The surface that this nanobody covered on the Vibrio HigA family addiction module antitoxin had three parts: a largely hydrophobic patch of helices edged with acidic residues, a short loop beside it, and the N-terminal segment. Every structure and every change in binding described here was predicted by computer, and none was measured experimentally.

Target sequence: MIAWGSSERSNQNARTKHEPVGVGTILKTEFLDSLSISESKLASALGIDKSVVDGLISGDITITPLMAAKLAIALGTTPDFWLNIQHAVDIWQSHRAIETIQQSITPLVTQR

Starting nanobody, numbered sequentially along the chain: DVQLVESGGGLVQPGGSLRLSCAASGFTDSLKASGWFRQAPGKEREFIGAIYFIADYTYYAVSEKGRFTISRDNSKNTLYLQMNSLRPEDTAVYYCAARRSLVGFPDNPRNYDYWGQGTLVTVSS

Co-folded model of the target and the binder:
């Protein structure tokens, strides 16, 4: 619970001014750092290149269902856990994108 | 030092609804997730569902699909379990639990650091 754990602001609120915490930050801070697991050790466990792990942490690589499953097995979570964190980011980013591109898109549905 | 107190249990008829509350106090800033469990007489403690605070994501045991809903009210530092379409087999002591780490499966009671005393729900004619 955000009010129980930290800020009163929810990462699921698409209307917040701040982007929700992403998969990479959670992976790094709540799992790797907390458990003293190196990026290299995680990459080896997942059967992937370290650059993919680094990309997940930086946000340059977007988590996929397969990657969520691999993380779930390796780190003791559900795949849903990772996908829902990403979903909150996607929703927030989508609402911000509307503000930027609205003038370049022709509405096909005009009924409110 | 976190304290959890469940409330809202009682007697309800089959098909009825009941909302349980879990009030948290103490040092709650360290909490990352909360869960609901129940224990019927002679049975092991059973996972109902959890809510993860980072994304306000809820996860439910497959057996409870569609009847139970976990929600929270940040202004009251309170979690809720809404139970609908109750059946006699839902009779149990219901527990709220909280955890400081995201590591470990949500359905394993050993992954939770704090537990309430429980509230009894009886579903009977």
């Amino acid at each position: 619970m955000i009010a129980w754990g930290s800020s009163e602001r929810s990462n699921q609120n698409a209307r917040t001014k701040h982007e929700p915490v992403g998969v990479g930050t959670i992976l790094k801070t709540e799992f790797l750092d907390s458990l003293s697991i190196s990026e290299s050790k995680l990459a080896s466990a997942l059967g992937i290149d370290k650059s993919v792990v680094d990309g997940l942490i930086s946000g340059d690589i977007t988590i996929t269902p397969l990657m969520a499953a691999k993380l779930a097995i390796a780190l003791g979570t559900t795949p849903d856990f990772w996908l829902n964190i990403q979903h909150a980011v996607d929703i927030w980013q989508s609402h911000r994108a509307i503000e930027t591109i609205q003038q370049s898109i022709t509405p096909l549905v005009t009924q409110r | 030092d976190v304290q959890l107190v469940e409330s809202g249990g009682g007697l309800v008829q089959p098909g009825g609804s009941l909302r349980l509350s879990c009030a948290a106090s103490g040092f709650t800033d360290s909490l990352k997730a909360s869960g609901w469990f129940r224990q019927a007489p002679g049975k092991e403690r059973e996972f109902i569902g959890a809510i993860y605070f980072i994304a306000d994501y809820t996860y439910y045991a497959v057996s409870e699909k569609g009847r139970f809903t976990i929600s929270r009210d940040n202004s009251k530092n309170t979690l809720y379990l809404q139970m609908n379409s109750l059946r006699p087999e839902d009779t149990a002591v219901y527990y709220c639990a909280a955890r400081r780490s995201l590591v470990g499966f949500p359905d394993n009671p050993r992954n939770y650091d704090y537990w309430g005393q429980g509230t009894l729900v009886t579903v009977s004619s």

In the starting model, CDR1, part of CDR2 and several framework residues surrounded target Trp4. CDR2 also lay against the helices at target Ile26, Phe81 and Ile85, while CDR3 covered target Phe31 and Leu35 and hydrogen-bonded to the loop at target Gly76. Binder Lys32 formed a salt bridge with target Glu30. Each mutant of the nanobody was made from, and compared with, the best design so far, called the baseline.

The first mutant, Ala55 to His with Asp56 to Tyr, was predicted to improve binding. Both original CDR2 residues had only grazed the target. His55 reached target Pro20, Val21 and Ala88 and hydrogen-bonded to the Val21 backbone, while Tyr56 lay along target Glu8, Arg9 and Ser10 and bonded to the Glu8 backbone. The larger rings probably filled unused space, though neither could be credited alone. This mutant became the baseline.

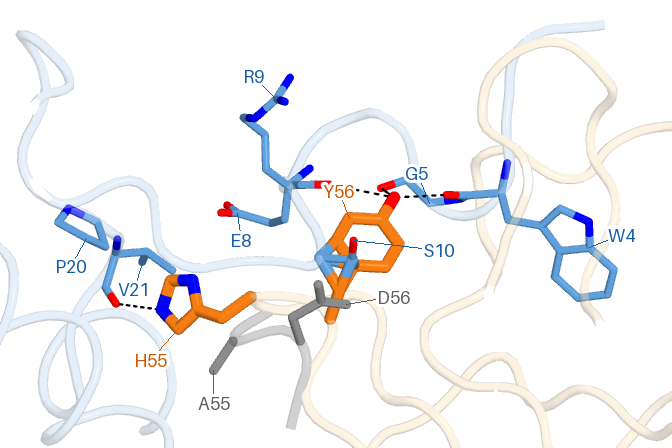
Ala55 to His and Asp56 to Tyr, with old side chains in gray, new ones in orange, and target residues including Glu8, Arg9, Pro20 and Val21 in blue. In every panel, a dashed line is a polar contact in that particular model; the description keeps to bonds found in a majority of the models.

Combining Ser34 to Lys, His55 to Tyr and Tyr59 to Glu was predicted to impair binding. The nanobody shifted, and its positions 4, 22, 24 and 34 all lost target Trp4. Tyr55 traded the histidine's contacts for target Ile85, and Glu59 hydrogen-bonded to target Thr78 but no longer covered target Asp80. A long, charged lysine may have suited the tryptophan's surroundings poorly.

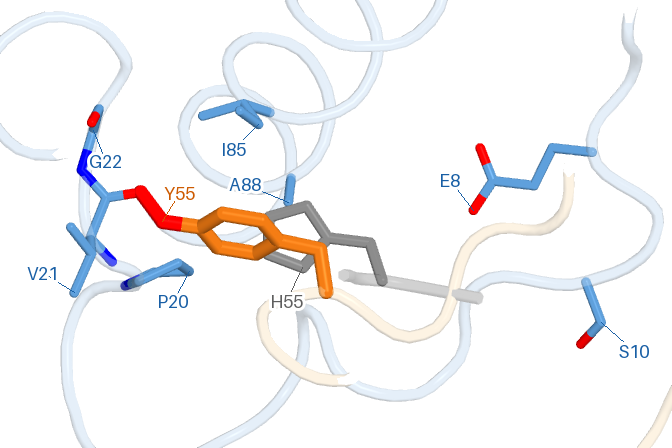
His55 to Tyr, near target Pro20, Val21, Ile85 and Ala88.

With Tyr52 to Ser and Tyr56 to Glu, predicted affinity was far lower. Binder Tyr52 had rested against target Phe81, whereas the serine only brushed target Trp4 in a different binding arrangement. Glu56 exchanged the contacts with target residues 8 to 10 for a backbone hydrogen bond to target Asn11. Losing an aromatic contact on the helical patch was a plausible cause.

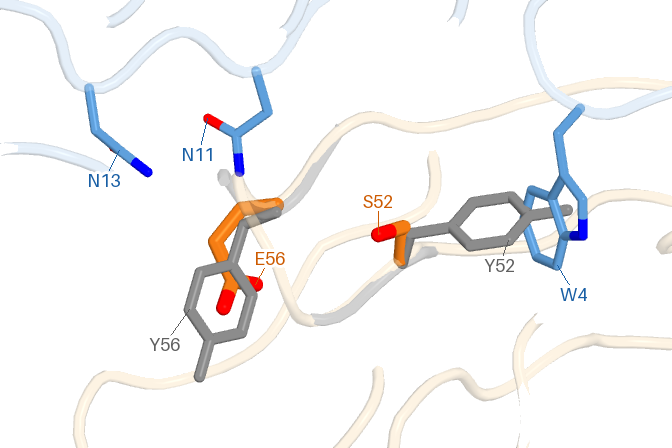
Tyr52 to Ser and Tyr56 to Glu near target Trp4, Asn11 and Asn13, with the old binder superimposed on the new pose.

Ile54 to Phe together with Leu102 to Lys was predicted to be severely damaging. Ile54 had contacted target Ile26 and Ile85, and Leu102 in CDR3 had met target Glu30, Phe31 and Phe81. The mutant could not be placed reliably, so crowding by the ring and burial of the lysine's charge remained only possible explanations.

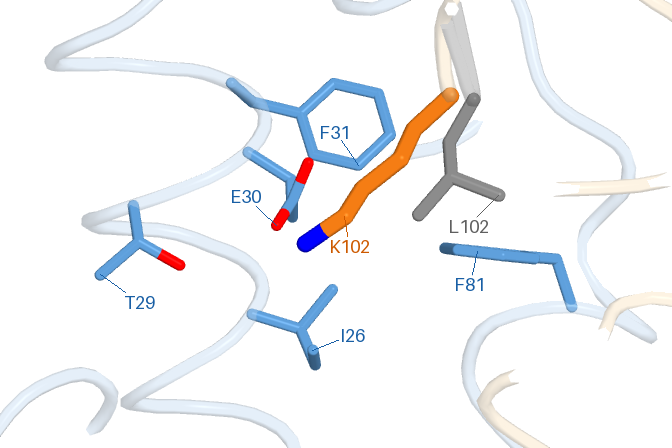
Leu102 to Lys, overlaid on the baseline pose beside target Glu30, Phe31 and Phe81.

The mutant carrying Ser34 to Ile, His55 to Ala and Phe105 to Leu was predicted to bind more tightly. Ile34 offered target Trp4 a larger nonpolar surface than serine had. Leu105 kept the backbone hydrogen bond to target Gly76 and fitted against both that residue and Thr77. Ala55 made only glancing contacts, and as the nanobody shifted, its Leu4, Cys22 and Leu31 stopped packing against the tryptophan. The histidine's contacts were apparently dispensable in this setting. All three mutations entered the baseline.

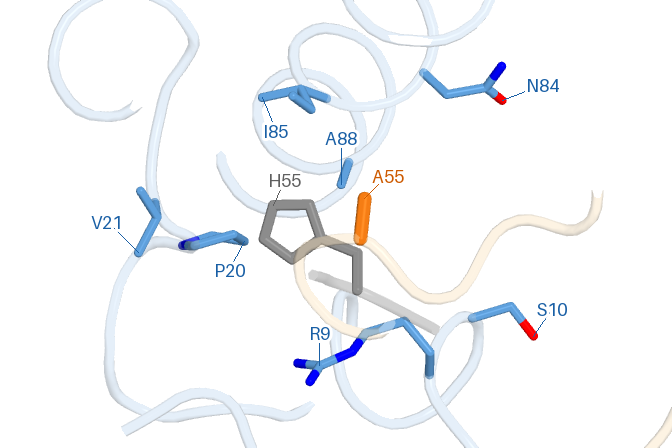
His55 to Ala, near target Pro20, Val21, Asn84, Ile85 and Ala88.

Asp29 to Gly, Tyr59 to Ser and Gly104 to Asp were together expected to reduce affinity sharply. In the baseline, Asp29 touched target Met1, Tyr59 covered target Thr78 and Asp80, and Gly104 shared a backbone hydrogen bond with target Gly76. No dependable complex emerged. Removing the ring and adding a side chain to the glycine could both have loosened the hold on the target loop.

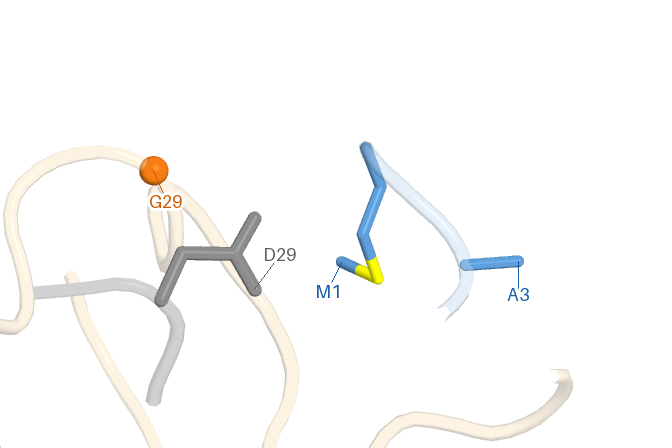
Asp29 to Gly, beside target Met1 and Ala3.

Phe53 to Tyr with Tyr56 to Asn left predicted affinity about the same. Either ring at position 53 lay against target Trp4. Tyr56 had by then only a marginal contact, whereas Asn56 hydrogen-bonded to target Gln12, and binder Ile54 gained target Val21. These additions brought no clear benefit, and the baseline was kept.

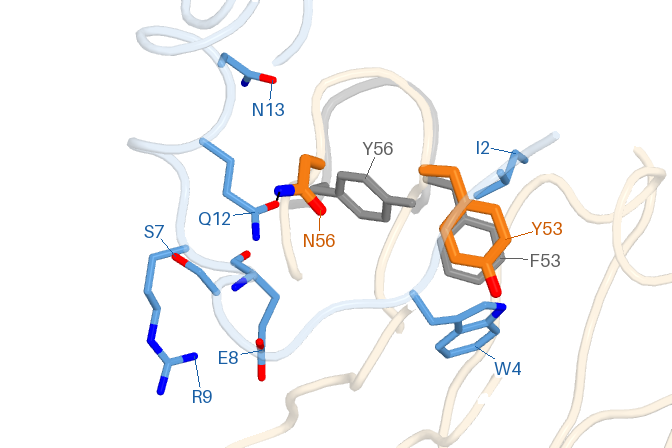
Phe53 to Tyr and Tyr56 to Asn, with target Trp4, Arg9 and Gln12.

The single mutation Leu105 to Ser was predicted to weaken binding. Serine preserved the backbone hydrogen bond to target Gly76 but lost leucine's packing against target Gly76 and Thr77, and binder Gly104 lost its own bond to the loop. New contacts from binder Tyr57 to target Asp80 and from binder Arg72 to target Trp4 did not compensate. A nonpolar side chain here seemed to help hold the two backbones together.

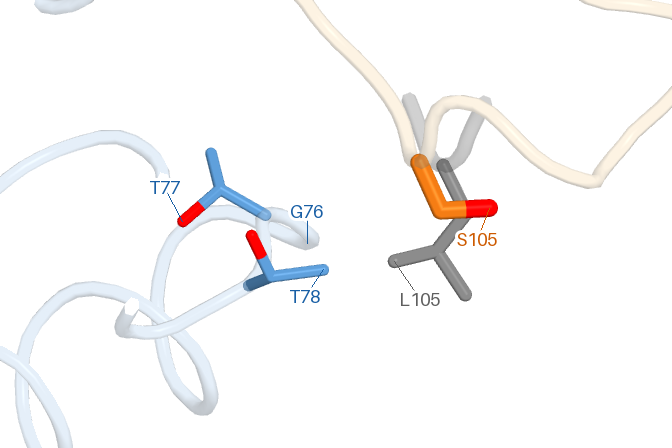
Leu105 to Ser, beside target Gly76, Thr77 and Thr78.

Asp29 to Ser was predicted to be tolerated, with no real change in affinity. This CDR1 position gave up its contact with target Met1, which suggested that the contact had contributed little. The baseline retained aspartate.

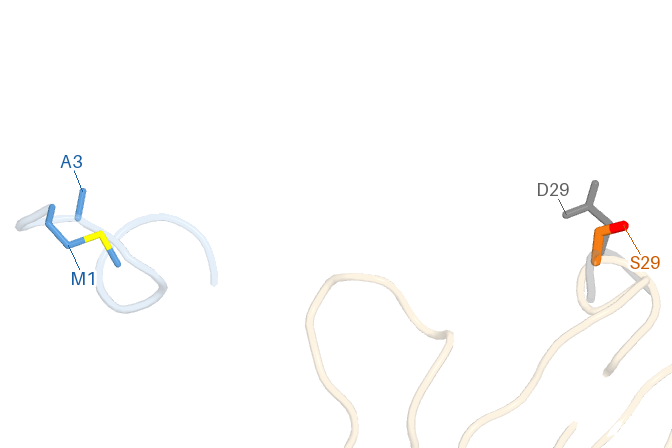
Asp29 to Ser, beside target Met1 and Ala3.

Pairing Tyr59 to Glu with Val103 to Tyr gave a much lower predicted affinity. Glu59 hydrogen-bonded to target Thr78 but brought its negative charge close to target Asp80. Tyr103 met target Phe31 and Leu35 as valine had, yet the nanobody moved, separating binder Ile54 from target Ile85 and loosening binder Leu105 from target Gly76. Charge repulsion, extra bulk or both may have been responsible.

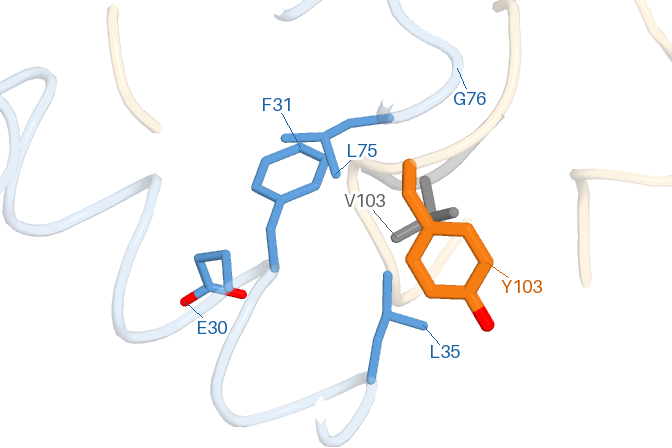
Val103 to Tyr, near target Phe31, Leu35 and Leu75.

A mutant with Asp29 to Met, Phe53 to Val and Gly104 to Leu was predicted to bind far more weakly. The original residues had engaged target Met1, Trp4 and Gly76, respectively, and the new complex was too uncertain to interpret. Since position 29 had accepted serine, suspicion fell more on the lost ring and the replaced glycine.

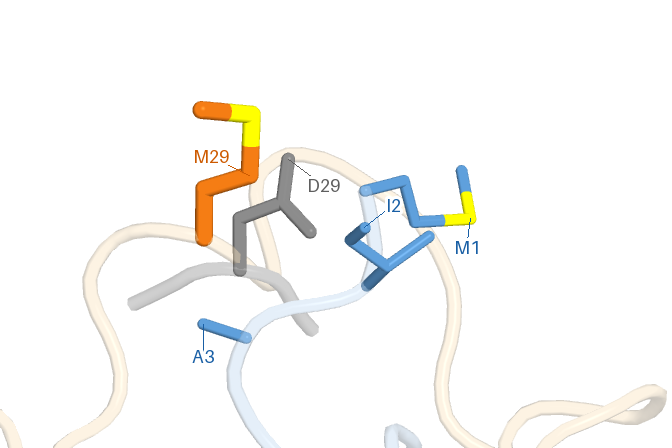
Asp29 to Met, beside target Met1, Ile2 and Ala3.

Ile54 to Val was expected to enhance affinity. Shorter by one carbon, valine kept target Ile2, Ile26 and Ile85 while giving up target Phe81, and binder Lys32 gained contacts with target Ile2 and Ala3. The smaller branched side chain may have let the target's N-terminal segment settle closer. Val54 was carried into the baseline.

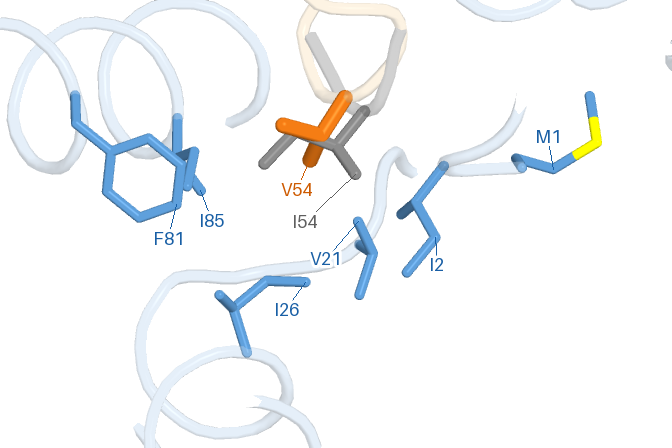
Ile54 to Val, among target Ile2, Ile26, Phe81 and Ile85.

Predicted affinity fell steeply with Tyr56 to Leu, Tyr57 to Arg and Leu102 to Ser. Tyr56 had been touching target Gln12, Tyr57 target Phe81 and Asn84, and Leu102 target Glu30, Phe31 and Phe81. The mutant had no trustworthy placement. Two partners of target Phe81 had become charged or small and polar, probably leaving the hydrophobic patch poorly covered.

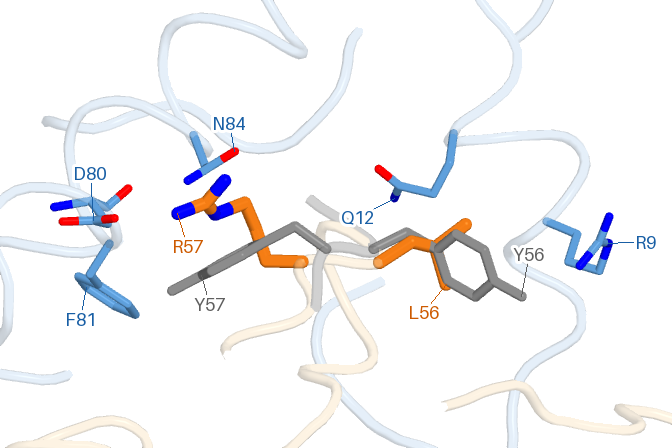
Tyr56 to Leu and Tyr57 to Arg, overlaid on the baseline pose near target Gln12, Phe81 and Asn84.

Leu31 to Val made little difference to predicted binding. The backbone hydrogen bond to target Trp4 survived, as such bonds often do when a side chain changes. Valine also touched the tryptophan while binder Thr28 let go of it, perhaps an even exchange. The mutation was not adopted.

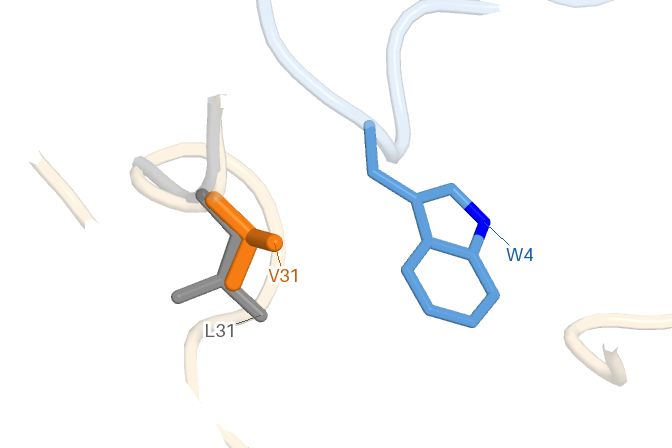
Leu31 to Val, beside target Trp4.

Thr28 to Lys, Tyr57 to Glu and Leu105 to Asp were jointly predicted to impair binding greatly. Charges replaced neutral residues that had lain against target Trp4, Phe81 and Asn84, and the loop at target Gly76 and Thr77. No reliable binding mode was found. Glu57 might have been repelled by target Asp80, and Asp105, like the earlier serine, lacked leucine's nonpolar surface.

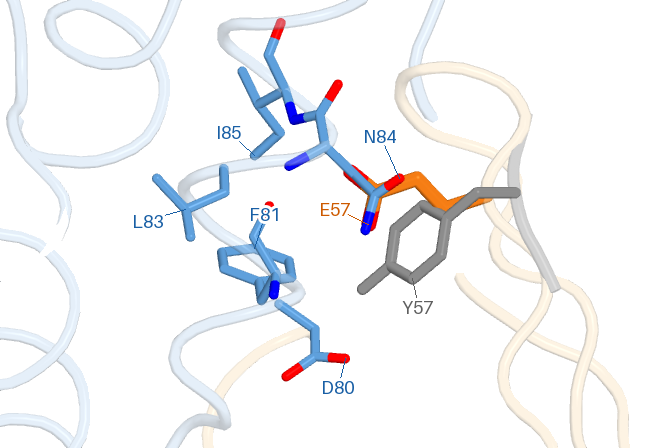
Tyr57 to Glu, overlaid on the baseline pose near target Asp80, Phe81 and Asn84.

For Thr28 to Glu with Gly104 to Asn, the expected loss of affinity was large. Glu28 no longer held target Trp4, and Asn104 merely skimmed target Leu75 and Gly76 without glycine's backbone bond. Binder Leu31 also lost its bond to target Trp4, and binder Lys32 left target Ile2 and Ala3. Glycine may have allowed a close approach to the loop that larger residues could not, although its effect was not isolated.

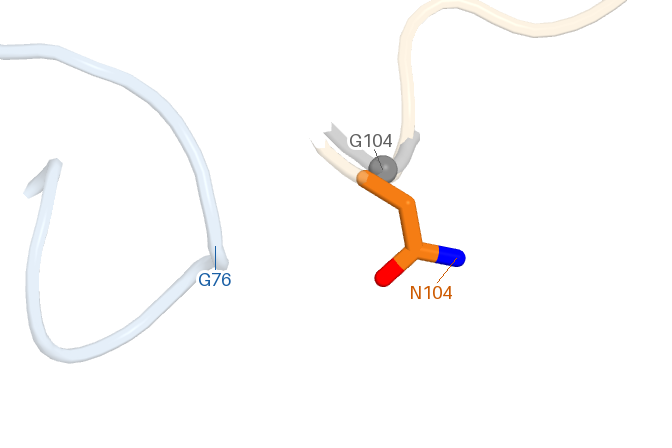
Gly104 to Asn, beside target Gly76.

Ile34 to Leu plus Tyr52 to Trp was predicted to be damaging. Leu34 lost isoleucine's contact with target Trp4, while Trp52 still met target Phe81. The nanobody shifted so that its Leu102 gained target Ile26, but its Thr28, Leu31 and Lys32 lost interactions with target Trp4 or Ile2. Both mutations preserved chemical class, so shape was the likelier problem.

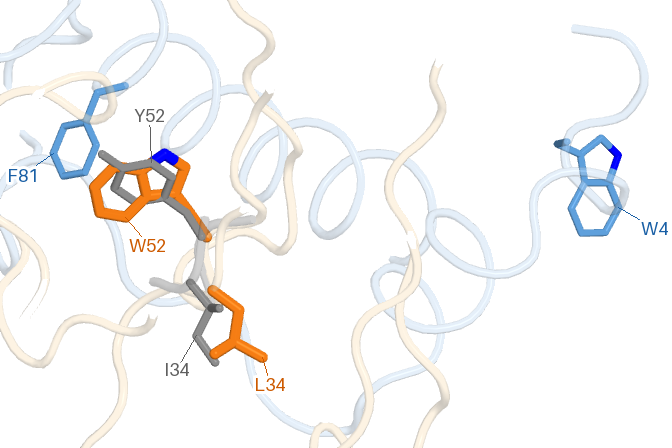
Ile34 to Leu and Tyr52 to Trp, with target Trp4 and Phe81.

The mutant with Phe53 to Leu and Val54 to Met was predicted to bind much more weakly. Phe53 had lain against target Ala3 and Trp4, but leucine hardly reached that segment. Met54 kept target Ile26 and swapped target Ile2 and Ile85 for Val21 and Glu30. In the shifted complex, binder Leu31 and Lys32 lost their N-terminal interactions, and added contacts with target Glu30 and Asn13 did not make up for this. A flat ring next to a compact side chain appeared to fit better.

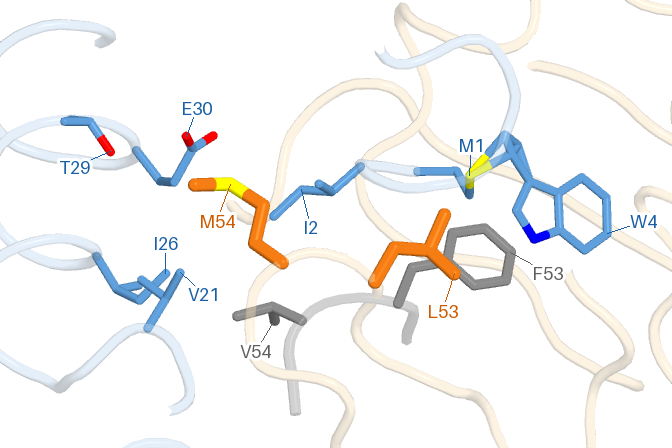
Phe53 to Leu and Val54 to Met, with target Ile2, Trp4, Val21, Ile26 and Glu30.

The best design overall was the baseline established by Ile54 to Val, which also carried Ser34 to Ile, Asp56 to Tyr and Phe105 to Leu; position 55 had returned to alanine. Its predicted binding was far better than that of the starting nanobody, although confidence in the modelled interface was only moderate.

Final sequence: DVQLVESGGGLVQPGGSLRLSCAASGFTDSLKAIGWFRQAPGKEREFIGAIYFVAYYTYYAVSEKGRFTISRDNSKNTLYLQMNSLRPEDTAVYYCAARRSLVGLPDNPRNYDYWGQGTLVTVSS

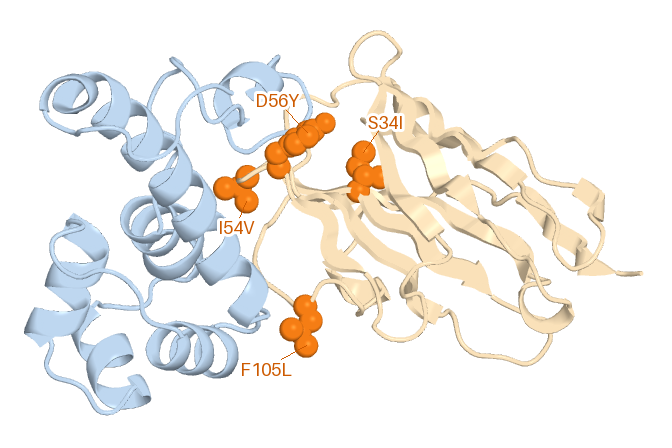
The final complex, with the target in pale blue, the binder in pale orange, and side chains that differ from the start as orange spheres.

The predictions favored a binder that held all three parts of the surface at once. Around target Trp4, they favored isoleucine at binder position 34 and an aromatic ring at 53, supported by binder Thr28, the backbone of 31, and framework Arg72 and Asn77. On the helices, they favored a compact valine at binder position 54, tyrosines at 52 and 57, and aliphatic residues at 102 and 103, with binder Lys32 paired to target Glu30. At the loop, they favored glycine at binder position 104, a nonpolar residue such as leucine at 105, and tyrosine at 59. Binder positions 29, 31 and 56 accepted some variation. The things to avoid, inferred mostly from combined mutations, were acidic residues near target Asp80, charged or small polar residues at the hydrophobic contacts, and added bulk at binder positions 52, 54, 103 and 104.